# Mutating a nanobody against a CPCC domain protein

Our target is a cysteine-rich CPCC domain-containing protein from Bacillota.

Target sequence: MGYRCLCCGYLTLPVPDREAIGYICPVCFWENDVFLKKYTHKSACNRSLTLQEGEKNFIKFGACQERLVQYVREPKEEEIPPYYS

Starting nanobody, numbered sequentially along the chain: QVKLQESGGGLVQPGESLTLSCAVSVRIFDRVKLGWYRQAPGKQREMVASILSEALTSYLDSVKGRFTVSRDNTKNTVKLQMNSLKPEDTAIYYCNAKFVTRDYMDQYWGQGTQVTVSS

Folding the sequences together gives this model.
């Protein structure tokens, strides 16, 4: 159905991440950044967080940034990758 | 259909300022993230500045301290104040609106306005 968000791993992107310019994942609120080449590069559209930091924040708070927890939702059934179950 | 219309582009000298404005054809809510992207020939479109609220703004590192994004939900507008312009800022600037509901995200782009900073 959808494509994997690089931050939270759920299938929330409408197109592959390399094509998803500006798309915001509704589960973690990470804005897809096509300029990131490495897990540790800072993302300007995500307030200079790296994917590594966004992933840790998601695990801890439920969003890629603590300030964004009110904007997110739980993943839908179809957004959960098959190999997670 | 959401439509975005940019204005305020033009040709300027290095060090000068421009203000870009974008009119959004529909009501802007608190969950609408607005912003500005730019694209120079042969490059990918990159985020320049975005705003979800006055406390939740993001900037490209190379424009921090020079550019300021703001929004006016009552006028359905987003603006980009560009100060201390450099030749490297030359690009087509696109207004962007992201409508993030609980179920989905839709995003819309303007047609762009040219900003040229002479070298």
């Amino acid at each position: 159905m959808g494509y994997r968000c690089l931050c939270c791993g759920y299938l929330t992107l409408p197109v592959p991440d390399r094509e998803a310019i500006g798309y915001i994942c509704p589960v973690c609120f990470w804005e897809n950044d096509v300029f990131l080449k490495k897990y540790t590069h800072k993302s300007a559209c995500n307030r200079s967080l790296t994917l590594q930091e966004g992933e840790k924040n998601f695990i801890k708070f439920g969003a890629c940034q603590e300030r964004l927890v009110q904007y997110v939702r739980e993943p839908k059934e179809e957004e959960i990758p098959p190999y997670y179950s | 259909q959401v439509k975005l219309q940019e204005s305020g582009g033009g040709l300027v000298q290095p060090g000068e300022s421009l203000t870009l404005s974008c009119a959004v054809s529909v009501r802007i809510f608190d969950r609408v993230k607005l912003g500005w992207y730019r694209q120079a020939p042969g490059k990918q479109r990159e985020m320049v500045a975005s705003i979800l609220s006055e406390a939740l703004t993001s900037y490209l590192d190379s424009v921090k301290g020079r550019f300021t994004v703001s929004r006016d939900n009552t006028k359905n507008t987003v603006k980009l104040q560009m100060n201390s312009l450099k030749p490297e800022d030359t690009a087509i600037y696109y207004c962007n609106a992201k409508f993030v509901t609980r179920d989905y995200m839709d995003q819309y782009w303007g047609q762009g306005t040219q900003v040229t900073v002479s070298s």

Every structure and outcome we discuss is a computed prediction, with no lab measurement behind it.

## K98R+V100A

We begin in the binder's CDR3. K98 lies against target G22 and I24, hydrogen-bonds to the G22 backbone and forms a salt bridge with E31, while V100 touches I24 and F29.

With the running best, our starting design, as the baseline, K98R+V100A sharply lowers predicted affinity. No reliable complex emerges. Arginine may fit poorly despite keeping the charge, or alanine may leave a hydrophobic gap.

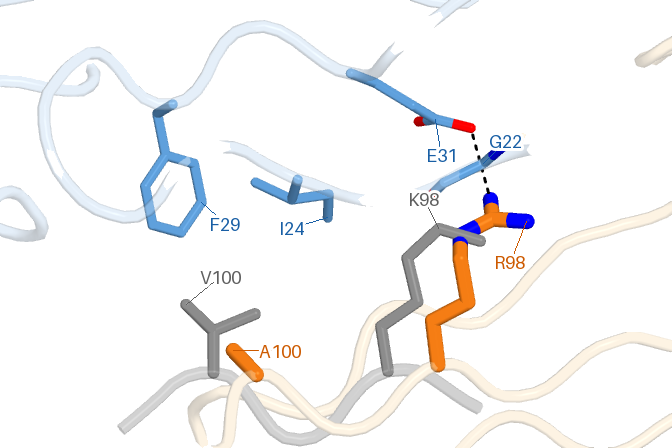
K98R+V100A near target G22, I24, F29 and E31, with old side chains gray, new ones orange and target residues blue. In every panel, a dashed line is a polar contact in that particular model; the discussion ignores those that don't recur across predictions.

## L52F+S58D

Over in CDR2, L52 rests against the target's F29 and Y71, and S58 against its C45.

The L52F+S58D variant looks like a better binder in the prediction, and becomes the running best. F52 additionally reaches L68. D58 keeps the C45 contact and engages R47 through packing, a backbone hydrogen bond and a salt bridge, though binder A55 loses its hydrogen bond to R67. Either the larger hydrophobic surface or the new charge pair could be responsible.

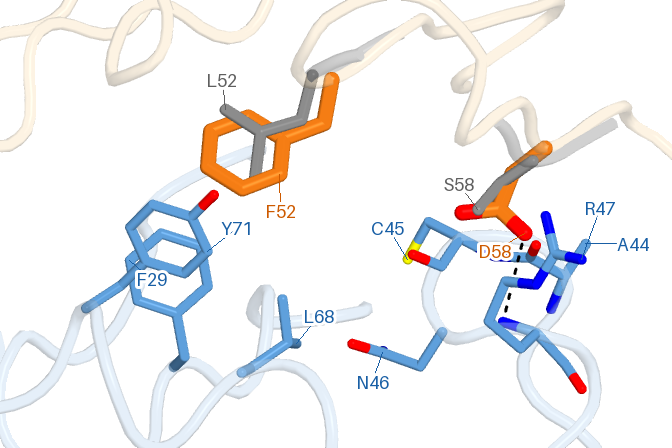
L52F+S58D with target F29, C45, R47, L68 and Y71.

## F52W+V100N

Binder F52 now sits against target F29, L68 and Y71, and V100 shares F29.

What this variant does to predicted binding is reduce it greatly. The binder cannot be placed with confidence. Tryptophan may be too bulky, or polar asparagine may be unwelcome beside an aromatic ring. We keep neither.

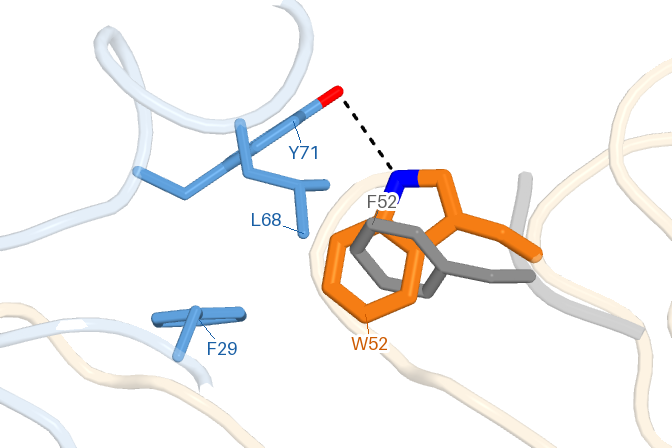
F52W with target F29, L68 and Y71.

## D103Y

D103, in CDR3, hydrogen-bonds through its backbone to target R73.

With D103Y, the binder may well bind much less avidly, the model suggests, so aspartate stays. Tyrosine only grazes R73 and K76, the hydrogen bond is gone, and binder K33 leaves I24. Perhaps a small acid holds the loop in place beside these basic residues.

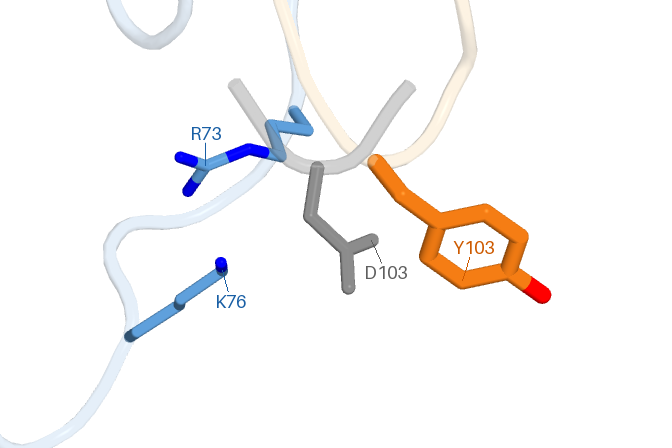
D103Y with target R73 and K76.

## F52S

Now serine replaces the ring that touches target F29, L68 and Y71.

Against the running best, F52S keeps predicted affinity near baseline, and is not adopted. Serine makes no lasting contact, K33 leaves I24, and D58 loses its hydrogen bond to R47. Meanwhile, binder E54 gains a hydrogen bond to Y71 and D58 reaches A44, which may compensate. The ring appears dispensable, hinting that S58D mattered more in the earlier gain.

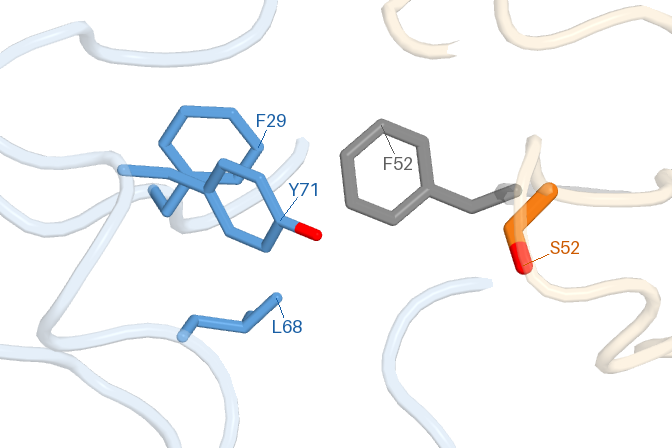
F52S with target F29, L68 and Y71.

## D58S+Y59D

Binder D58 touches target C45 and pairs with R47. Its CDR2 neighbor Y59 only brushes A44.

The D58S+Y59D variant looks like a far worse binder in the model, and we drop it. S58 retains only C45, D59 stays peripheral, and binder M105 loses I24. Giving up R47 is the likely cost, and an acid one position along does not recover it. Y59D may also do harm of its own.

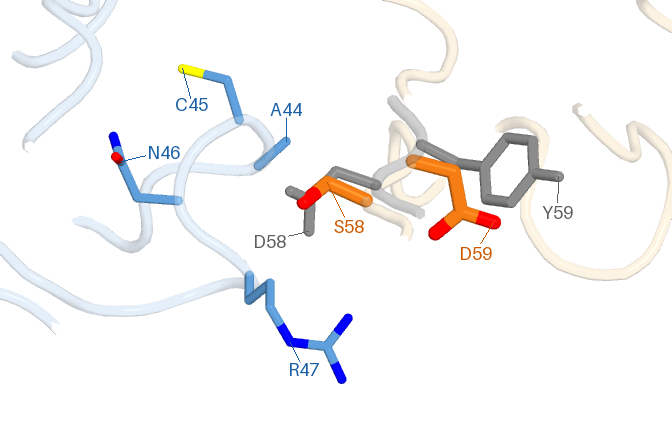
D58S+Y59D with target A44, C45, N46 and R47.

## R31S+Y59R

R31, in CDR1, leans on target Y71 and hydrogen-bonds to its backbone. Y59 is at the fringe, near A44.

What this pair does to predicted binding is essentially nothing, so the running best stands. S31 hardly reaches Y71, R59 still skims A44, and D103 loses its hydrogen bond to R73. Apparently, neither original side chain is essential, and that D103 bond alone may not explain the D103Y result.

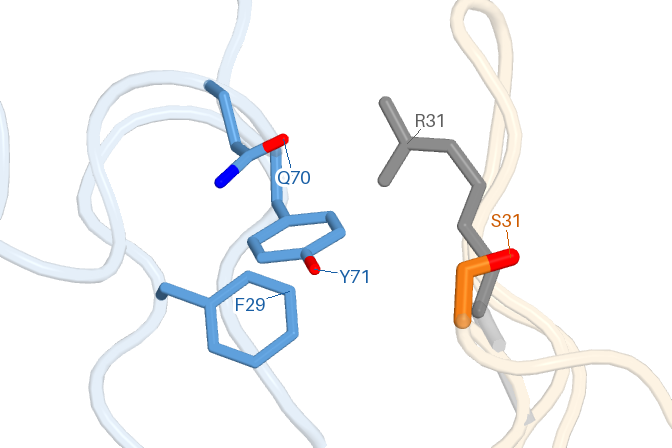
R31S with target F29, Q70 and Y71.

## R31L+L56K

Again we change R31, the partner of target Y71, this time alongside CDR2's L56, which lies against R67.

With R31L+L56K, the binder may well bind about as before, by prediction, and we keep neither mutation. L31 has no stable partner. K56 still touches R67 but brings positive charge close to R47. Binder contacts from K33 to I24, F52 to Y71 and T57 to R47 disappear, while V32 finds F29 and Y71, and K33 hydrogen-bonds to the C45 backbone. These gains may offset the losses and the repulsion.

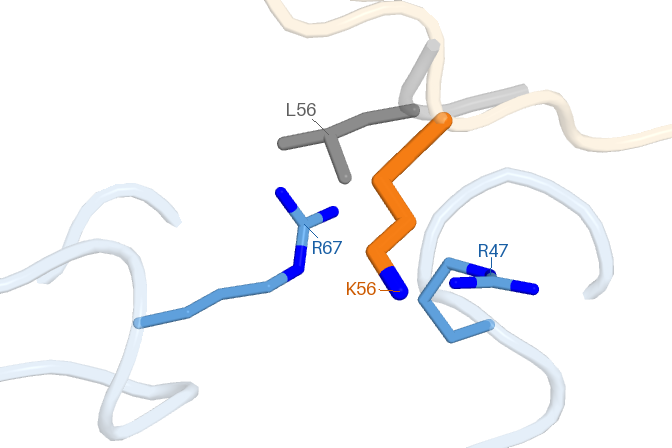
L56K with target R47 and R67.

## V100L+M105L

Back in CDR3, V100 touches target F29, and M105 spans Y23 and I24 on a target strand.

Relative to the running best, V100L+M105L lowers predicted affinity, so we discard it. L100 keeps F29, but L105 holds only Y23, and K33 also loses I24. Both positions remain hydrophobic, so shape, and poorer coverage of I24, may be the problem.

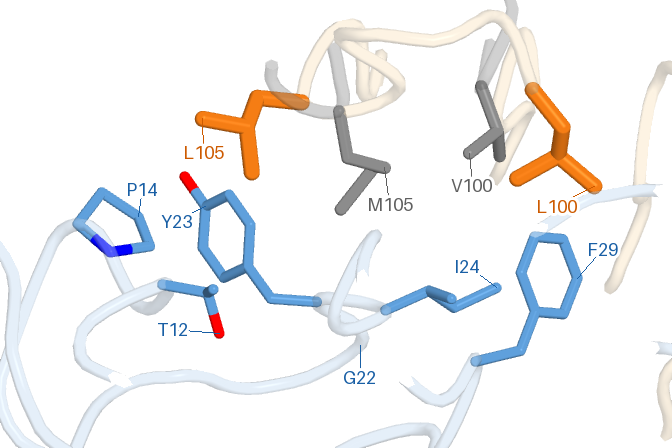
V100L+M105L with target Y23, I24 and F29.

## F52W+D103A

Here we revisit F52, against target F29, L68 and Y71, and D103, whose backbone bonds to R73.

This variant looks like a much worse binder in the prediction, and is set aside. W52 keeps only F29, and A103 scarcely meets R73 and K76. Binder K98 gains packing against E31, but T57 and D58 lose their hydrogen bonds to R47. Tryptophan may displace CDR2, although losing D103 could be enough, given D103Y.

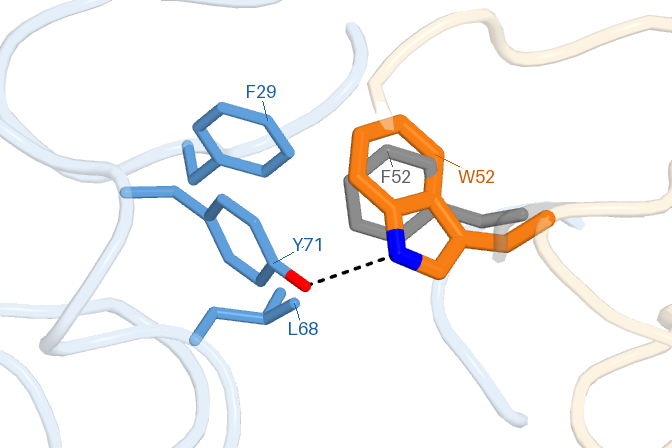
F52W with target F29, L68 and Y71.

## S53G+L56E

Both positions are in CDR2: S53 has no regular partner on the target, and L56 rests against R67.

What S53G+L56E does to predicted binding is improve it, giving us a new running best. E56 still lies against R67 and forms salt bridges with it and R47, although K33 loses I24 and F52 loses L68. An acid plausibly suits these arginines, even if lysine was tolerated. G53 remains out of contact, but could help by letting the loop bend differently.

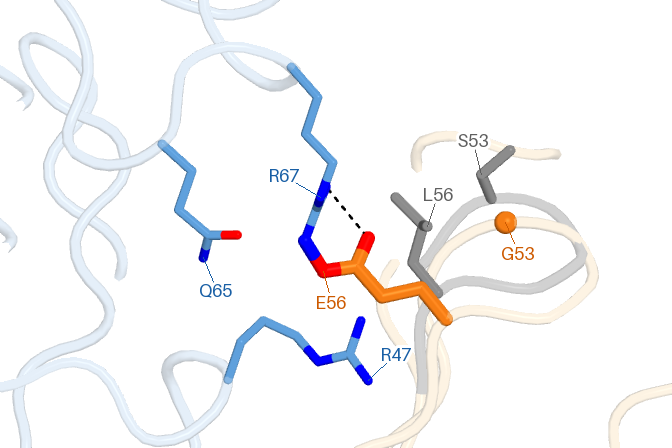
S53G+L56E with target R47, Q65 and R67.

## M105K+Q107R

In CDR3, M105 covers target Y23 and I24, while Q107 touches G22 and hydrogen-bonds to the I21 backbone.

With M105K+Q107R, the binder may well bind far less avidly, and the model finds no convincing arrangement. Placing positive charges against this largely nonpolar stretch is probably costly, though we cannot say which mutation matters more. Neither is kept.

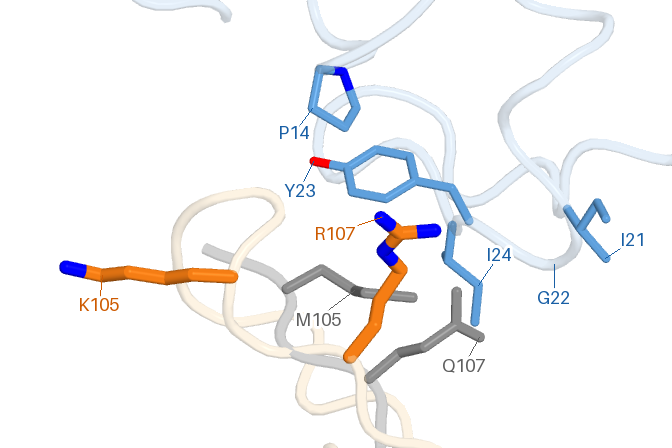
M105K+Q107R with target I21, G22, Y23 and I24.

## K33D

K33, in CDR1, forms a salt bridge with target E31.

With the running best as the baseline, K33D drastically lowers predicted affinity, leaving no trustworthy bound structure. This single mutation probably turns attraction to E31 into repulsion, so lysine stays.

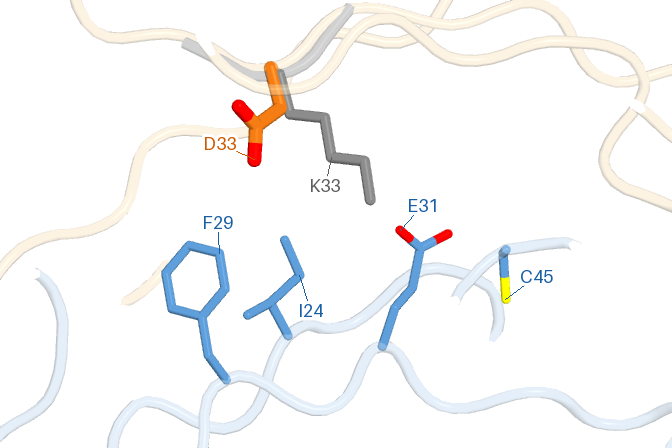
K33D laid onto the earlier design's pose, with target I24, F29, E31 and C45.

## M105I

Now we change M105 alone, where it meets target Y23 and I24.

The M105I variant looks like a better binder in the model, and takes over as the running best. I105 keeps I24 and trades Y23 for F29. Framework Y37 and R45 gain contact with target G22 and I21, respectively, and F52 regains L68. K98 loses its salt bridge to E31, and R102 its hydrogen bond to R73. The stiffer, beta-branched side chain may seat CDR3 more snugly on the hydrophobic patch.

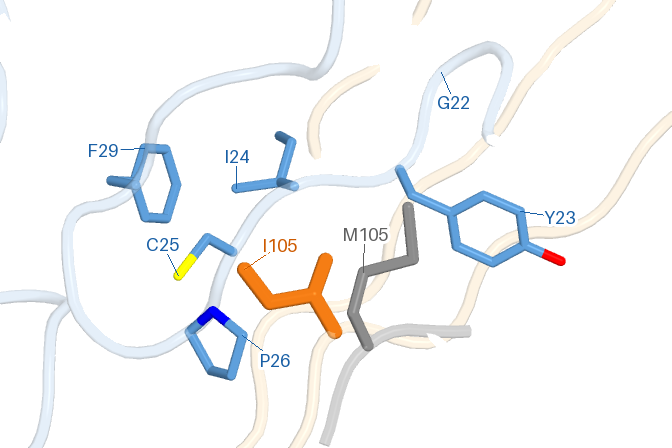
M105I with target Y23, I24, P26 and F29.

## Y104E

Next door in CDR3, Y104 hydrogen-bonds to target K76.

What Y104E does to predicted binding is next to nothing, and we retain tyrosine. Glutamate forms a salt bridge with K76, and binder I105 picks up P26. Exchanging one polar interaction for another may bring little if water competes for both.

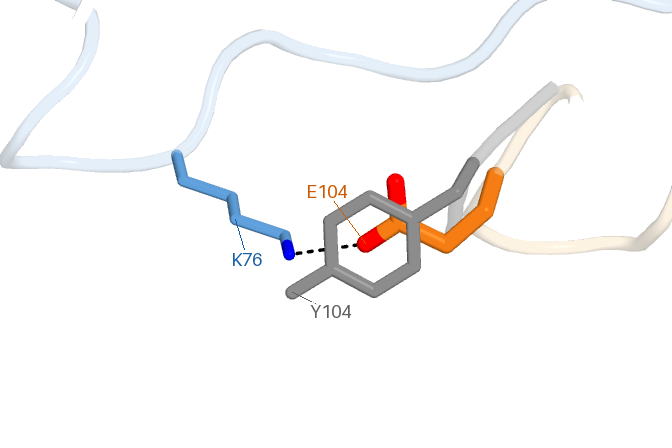
Y104E with target K76.

## Y59Q+K98E

Binder Y59 lightly touches target A44. K98 lies against G22 and I24 and hydrogen-bonds to the G22 backbone.

With Y59Q+K98E, the binder may well bind much less avidly, since no dependable complex is predicted. We keep neither mutation. Position 59 accepted arginine earlier, so suspicion falls on K98E, which removes a hydrogen-bond donor and puts negative charge near E31.

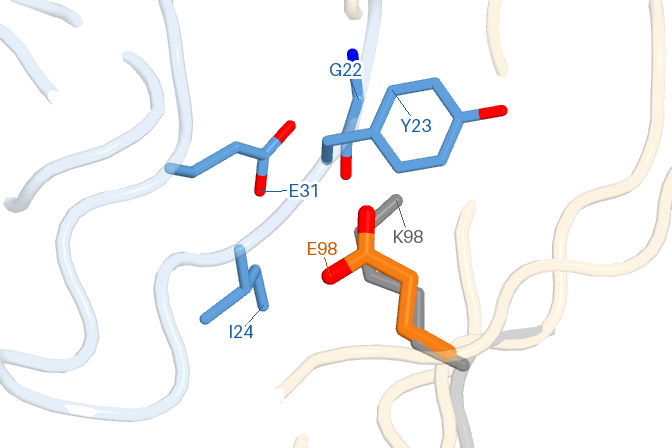
K98E laid onto the earlier design's pose, with target G22, Y23, I24 and E31.

## V100M+I105P

In CDR3, V100 touches target F29, and I105 touches both I24 and F29.

Compared with the running best, V100M+I105P lowers predicted affinity, and is not carried forward. M100 adds I24, while P105 shifts to Y23 and P26. Binder salt bridges from E56 to R47 and K98 to E31 appear, as does R102's hydrogen bond to R73. These gains do not explain the decline; perhaps proline strains the loop or methionine crowds it.

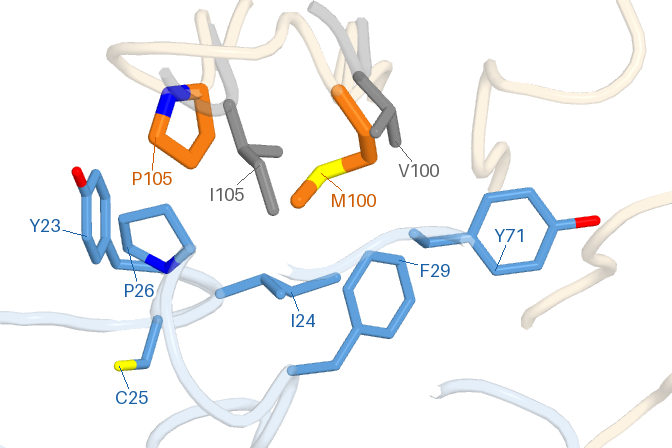
V100M+I105P with target Y23, I24, P26 and F29.

## What this target wants

Our best design carries L52F+S53G+L56E+S58D+M105I. It is predicted to bind far better than the start, with a confidently modelled interface.

Final sequence: QVKLQESGGGLVQPGESLTLSCAVSVRIFDRVKLGWYRQAPGKQREMVASIFGEAETDYLDSVKGRFTVSRDNTKNTVKLQMNSLKPEDTAIYYCNAKFVTRDYIDQYWGQGTQVTVSS

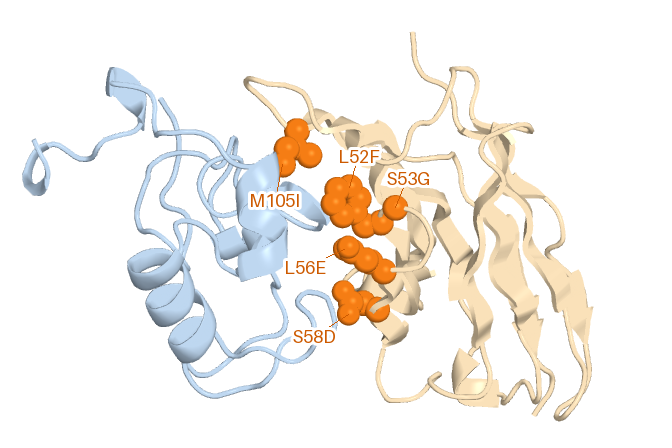
The final complex, with the target pale blue, the binder pale orange and side chains that differ from the start as orange spheres.

The predictions favor acids in the binder's CDR2, with D58 facing target R47 and E56 facing R67. They favor lysines near target E31: K33 for its salt bridge and, less certainly, K98 for its bond to the G22 backbone. The I24 and F29 patch suits compact, beta-branched hydrophobes, I105 and V100, and D103 is worth keeping beside R73 and K76.

Around this core, binder Q107 and framework Y37, R45 and W109 meet target I21 or G22, while Q44 and E46 cover F35, and M47 covers A44 and C45. Of these, only Q107 was varied. Binder positions 31, 52, 59 and 104 each tolerate some change.

The predictions argue most directly against an acid at 33 and tyrosine at 103. From paired mutations, they also caution against replacing K98 or V100, giving up D58, putting tryptophan at 52, or adding positive charge at 105 and 107.